# Substitutions in an antibody Fv against a bacterial VOC domain-containing protein

The target is a bacterial VOC domain-containing protein: MTTANGVTLDFATVDIDIPVQHYAFLVSEDEFDAILARLVEGGIPVQADPQGRHPGRINRNDGGRGVYFSDPSGHGMEAFTRPYGSDPSSPLNGVTQDVPGAR

The starting Fv, with heavy and light chains each numbered sequentially: VH: EVQLVESGGGLVQPGRSLRLSCAASGFTFSENLMHWVRQVPGKGLEWVSGININGSNIGYVKSVKGRFTISRDNAKNSLYLQMNSLRAEDTALYYCVKDDYDDDTGITNLSWGQGTLVTVSS VL: DIQMTQSPSTLSASVGDRVTITCRASQSVYDYLAWYQQKPGKAPKFLIYKASNLSRGTPSRFSGSGDGTEFSLTISSLQPDDFATYYCLEDKMIEATFGQGTKVEIK

Every complex here is a computed model, and every binding outcome a prediction rather than a measurement.

## Heavy I53P and heavy T108D

Heavy I53P with T108D gives a predicted gain and becomes the reference. In CDR-H2, proline keeps isoleucine's packing against target P55 and adds target R53. In CDR-H3, threonine only grazes that arginine, whereas aspartate forms a salt bridge to it.

Nearby, light D91 also pairs with target R53, heavy L33 loses its packing there, and heavy D103 gains a hydrogen bond to target H54. Charge complementarity plausibly helps, though neither substitution is tested alone.

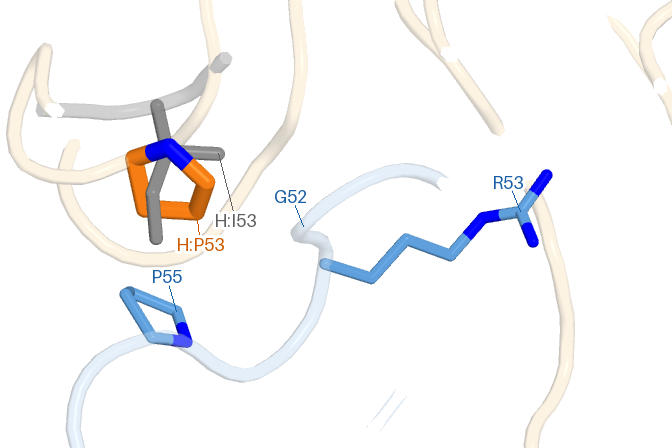
Heavy I53P beside target G52, R53 and P55, with the old side chain gray, the new one orange and target residues blue. Dashes in these pictures mark polar contacts in a single prediction; a bond that most other predictions lack is treated as absent in the text.

## Heavy L33M and light D91K

Combining heavy L33M with light D91K is strongly disfavored by the calculation. In the reference, heavy L33 rests against target Q51, while light D91 binds Q51 through its backbone and target R53 through its carboxylate. The variant has no reliable pose, so repulsion between lysine and arginine is only a possibility.

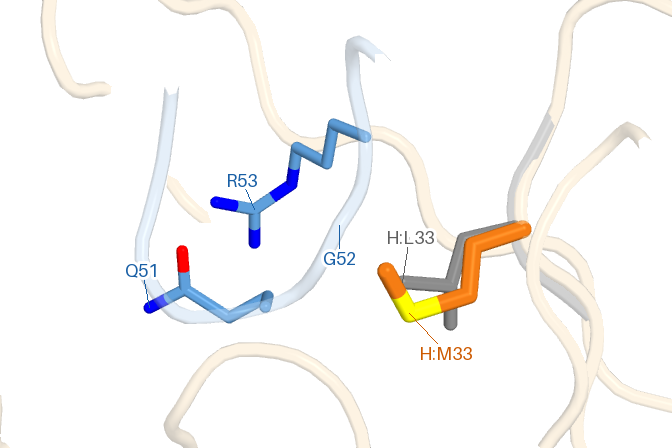
Heavy L33M overlaid on the reference pose, near target Q51, G52 and R53.

## Heavy P53L and heavy Y101N

Heavy P53L plus Y101N brings a large predicted loss. Both original rings lie against target R53, and the proline also meets target P55. Replacing them may loosen the arginine's surroundings, but the new complex is too uncertain to tell.

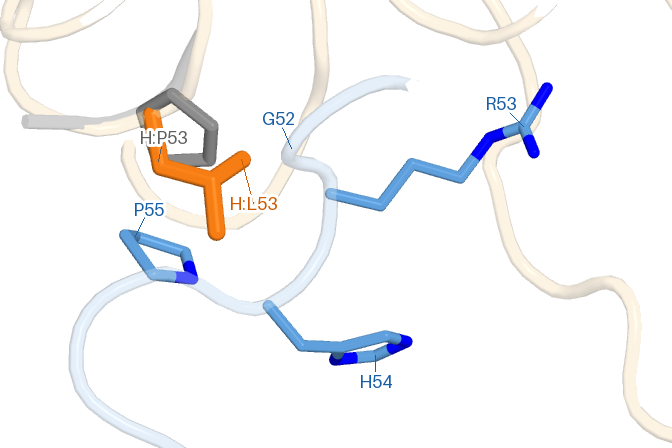
Heavy P53L on the reference pose, with target G52, R53, H54 and P55.

## Heavy Y101Q and light M93P

The variant carrying heavy Y101Q and light M93P is far inferior by the score and cannot be placed confidently. It gives up the tyrosine against target R53 and the methionine against target H22 and P50. Proline could also distort the CDR-L3 backbone.

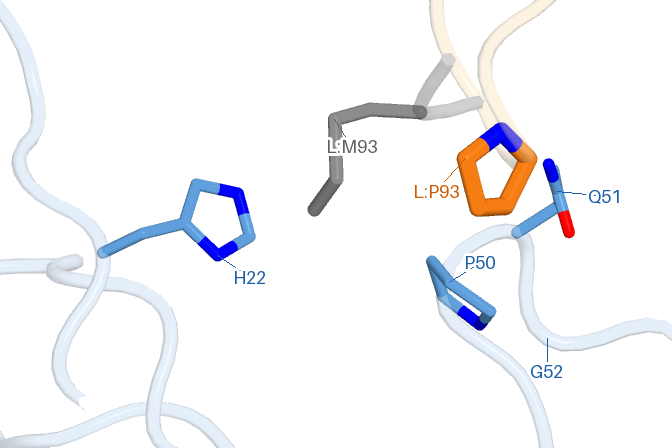
Light M93P superposed on the reference pose, near target H22, P50 and Q51.

## Heavy N57S and light D91S

Heavy N57S with light D91S is predicted to be tolerated, with essentially no change, so the reference stands. Heavy S57 loses asparagine's hydrogen bond to the target Q51 backbone and just brushes target Q47. Light S91 loses the salt bridge to target R53 but keeps its backbone bond to Q51. Neither lost interaction appears essential.

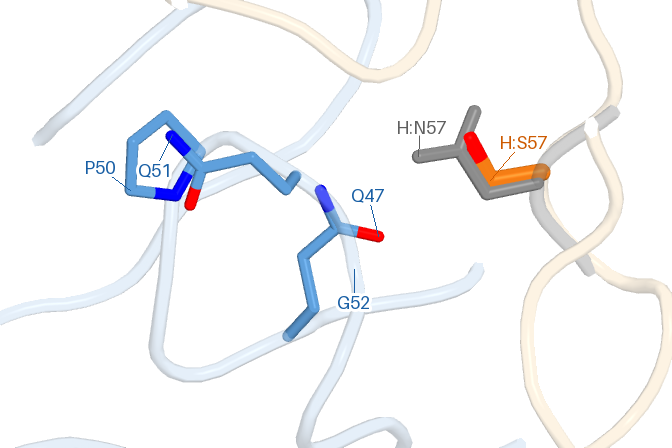
Heavy N57S beside target Q47, P50, Q51 and G52.

## Heavy N57Q and light D91F

For heavy N57Q with light D91F, the predicted effect is strongly negative. Both original residues hydrogen-bond to target Q51, and both replacements are larger. Without a dependable pose, the contacts cannot say which is responsible, or whether size matters.

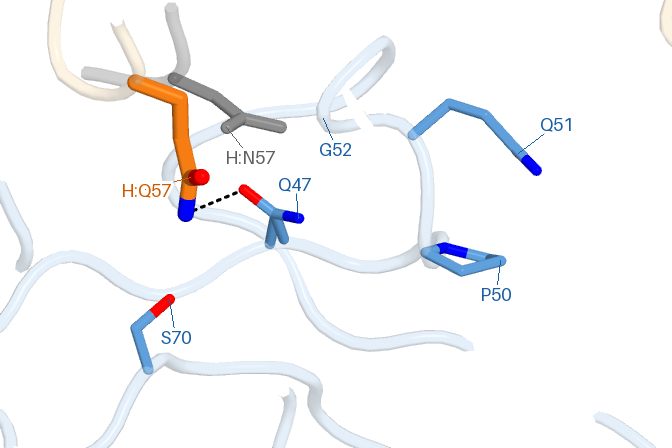
Heavy N57Q among target Q47, Q51, G52 and S70.

## Heavy N52V

Heavy N52V alone is predicted to be severely damaging and leaves no convincing pose. Asparagine sits against target G52 and hydrogen-bonds to its backbone, which glycine leaves accessible. Valine's branched, nonpolar side chain cannot make that bond, a likely reason for the loss.

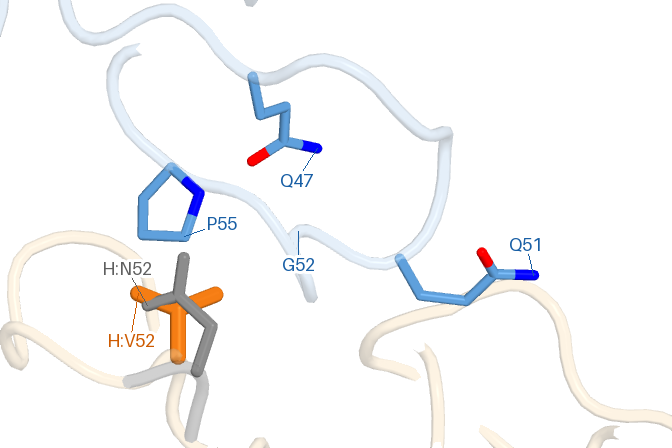
Heavy N52V overlaid on the reference pose, near target Q47, Q51, G52 and P55.

## Heavy S56A and heavy Y101S

The calculation disfavors heavy S56A with Y101S. Alanine still meets target P45, and the new serine still meets target R53. Heavy L33 regains its contact with that arginine, while light M93 slips off target P50. Serine probably covers the arginine less well than an aromatic ring, although the alanine may contribute too.

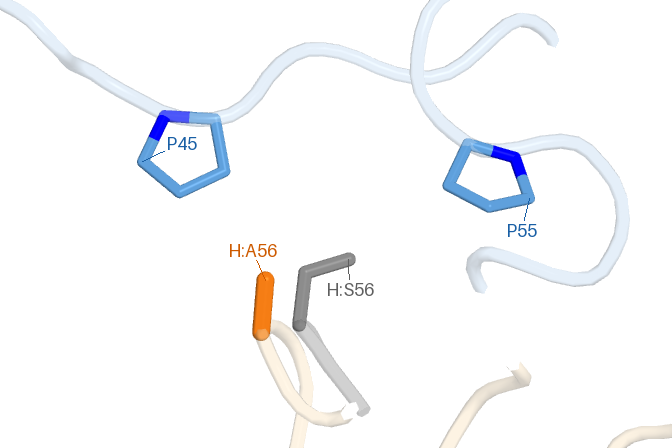
Heavy S56A with target P45 and P55.

## Light D91M and light I94V

A large predicted loss follows light D91M with I94V. Methionine removes the charge that pairs with target R53, and valine shortens a residue that only skims target P50 and Q51. Serine at light 91 has already shown that charge can be spared, and the variant's uncertain placement leaves the loss unexplained.

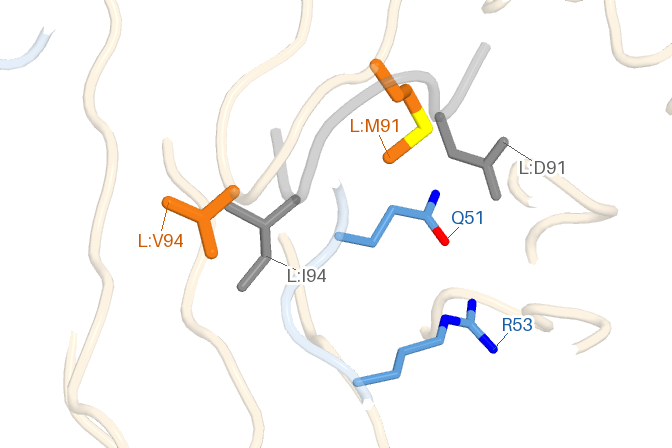
Light D91M and I94V with target Q51 and R53.

## Heavy P53L and heavy D103T

Heavy P53L paired with D103T is far inferior by the score, with no trustworthy pose. The pair replaces the proline against target R53 and P55 and the aspartate bonded to target H54. A second loss involving P53L casts suspicion on leucine without isolating it.

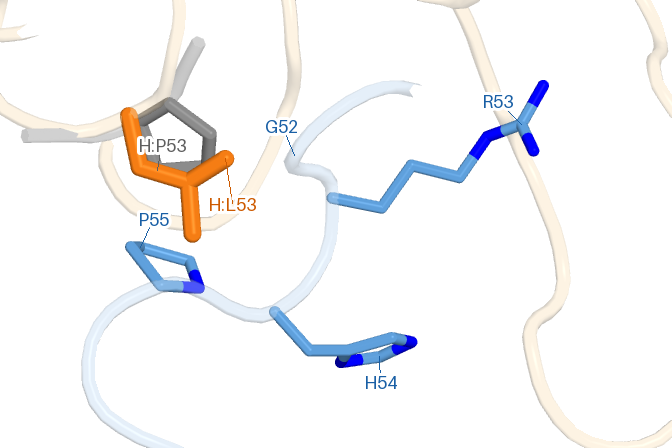
Heavy P53L superposed on the reference pose, beside target R53, H54 and P55.

## Heavy P53D and heavy D103F

Heavy P53D with D103F is also strongly disfavored by the calculation. Aspartate puts a charge where proline offers nonpolar packing against target P55, and phenylalanine cannot reproduce a carboxylate's hydrogen bond to target H54. Either could matter, but the new contacts are unresolved.

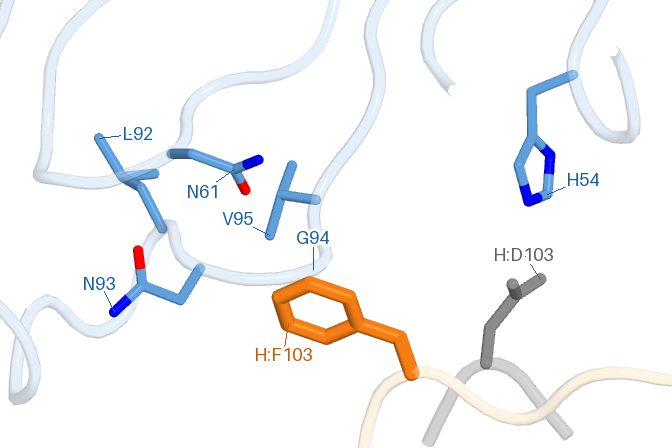
Heavy D103F on the reference pose, near target H54, N61, L92 and V95.

## Heavy S56L and light A51G

Heavy S56L with light A51G is superior by the score, and both carry forward. Leucine keeps the contact with target P45 and reaches target R103, although light M93 loses its packing against target P50. Light 51 makes no stable target contact as either residue. Leucine's larger nonpolar surface is the likelier explanation, but an indirect effect of glycine remains possible.

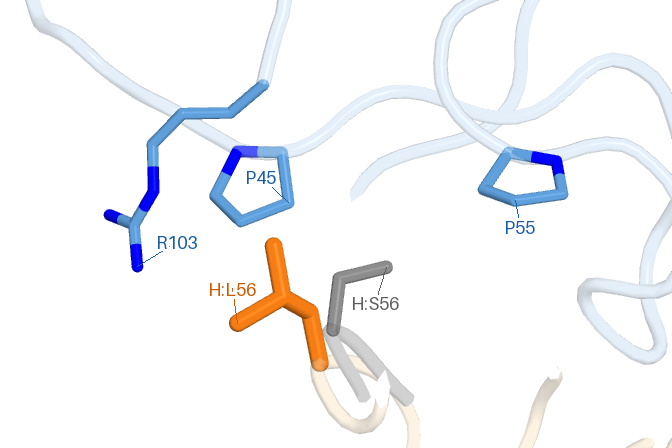
Heavy S56L beside target P45, P55 and R103.

## Light K92H and light M93Y

Light K92H with M93Y is predicted to be highly damaging. In the reference, light K92 bonds through its backbone to target Q51, and light M93 lies loosely by target P50, Q51 and G76. The new rings may fit poorly here, but no reliable pose confirms it.

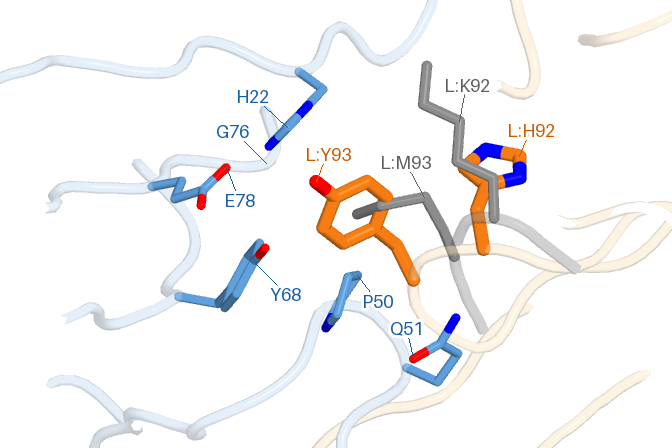
Light K92H and M93Y overlaid on the reference pose, near target H22, P50, Q51 and G76.

## Heavy N57L

Heavy N57L is favored by the calculation and becomes the reference. Asparagine's hydrogen bonds to target Q47 and the Q51 backbone give way to glancing contacts with target Q47, Q51, G52 and S70. Heavy L33 also stops packing against target Q51. These contacts do not explain the gain; perhaps the old bonds hardly repay the cost of stripping water from the amide.

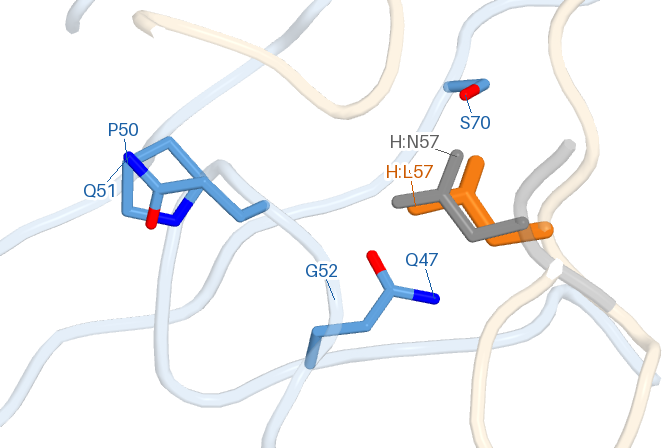
Heavy N57L among target Q47, Q51, G52 and S70.

## Light D91Y and light K92F

Light D91Y with K92F has a positive predicted effect, and both join the reference. The salt bridge from light 91 to target R53 goes, but both positions keep their backbone bonds to target Q51. Phenylalanine settles against target H22 and P50, and light Y30 gains packing and a hydrogen bond with that histidine. Aromatic contact with these rings may outweigh the lost charge pair, though the credit cannot be divided.

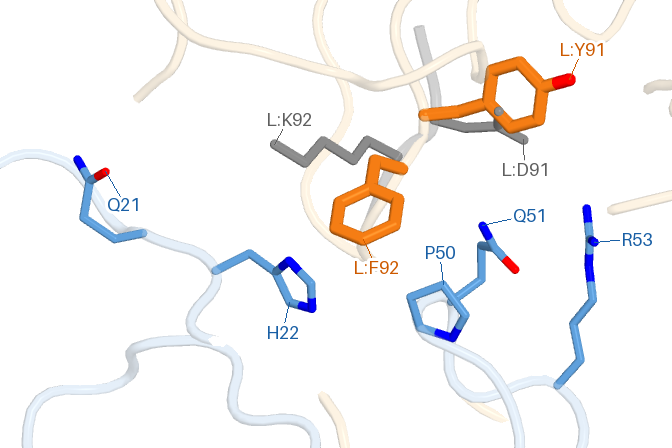
Light D91Y and K92F with target H22, P50, Q51 and R53.

## Heavy N54I

Heavy N54I yields a predicted loss and is not kept. Asparagine and isoleucine both lie against target P55, so the contacts offer no explanation. A beta-branched residue may suit this loop's conformation less well.

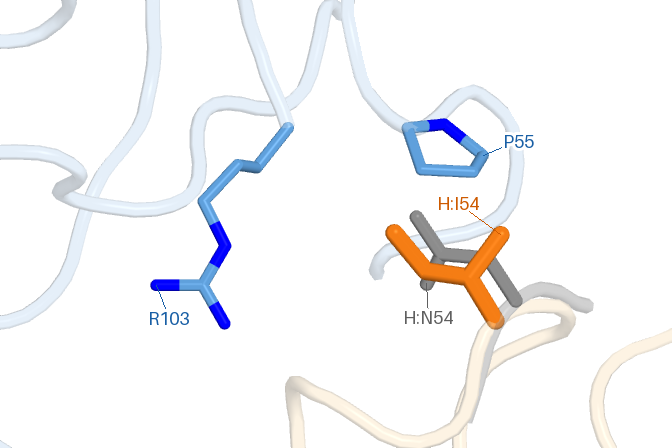
Heavy N54I beside target P55 and R103.

## The final design and what the target wants

The best design carries heavy I53P, S56L, N57L and T108D with light A51G, D91Y and K92F. It is far superior to the start by the score, and its interface is confidently modeled.

Its sequence: VH: EVQLVESGGGLVQPGRSLRLSCAASGFTFSENLMHWVRQVPGKGLEWVSGINPNGLLIGYVKSVKGRFTISRDNAKNSLYLQMNSLRAEDTALYYCVKDDYDDDTGIDNLSWGQGTLVTVSS VL: DIQMTQSPSTLSASVGDRVTITCRASQSVYDYLAWYQQKPGKAPKFLIYKGSNLSRGTPSRFSGSGDGTEFSLTISSLQPDDFATYYCLEYFMIEATFGQGTKVEIK

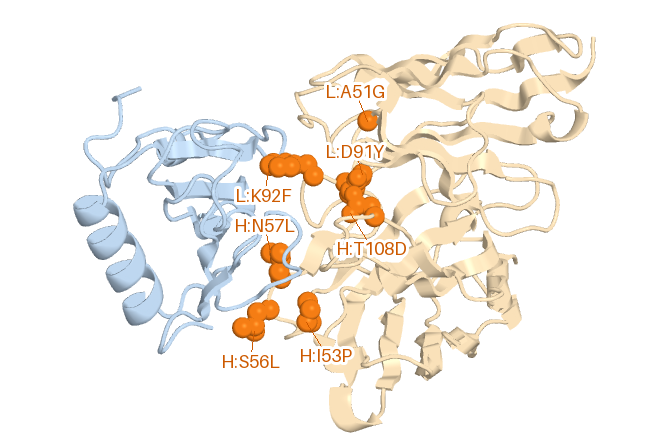
The whole final complex, with the target pale blue, the binder pale orange and side chains that differ from the start as orange spheres.

The predictions favor a binder built around the target loop from P50 to P55. Target R53 takes acidic partners at heavy 99 and 108, with proline at heavy 53 and tyrosine at heavy 101 packed against it. Heavy N52 supplies an amide for the target G52 backbone, heavy D103 bonds to target H54, and the backbone of light 91 and 92 holds target Q51.

Around that core, the calculation favors leucine at heavy 57 and, within paired substitutions, leucine at heavy 56 toward target P45 and R103, and tyrosine and phenylalanine at light 91 and 92, the latter against target H22 and P50.

The clearest predicted liabilities are valine at heavy 52 and isoleucine at heavy 54. Every variant replacing heavy P53, Y101 or D103, or light M93, is also disfavored, though always alongside another substitution. Light 91 needs no negative charge, but large residues there accompany both gain and loss, so each is best judged with its partner substitution.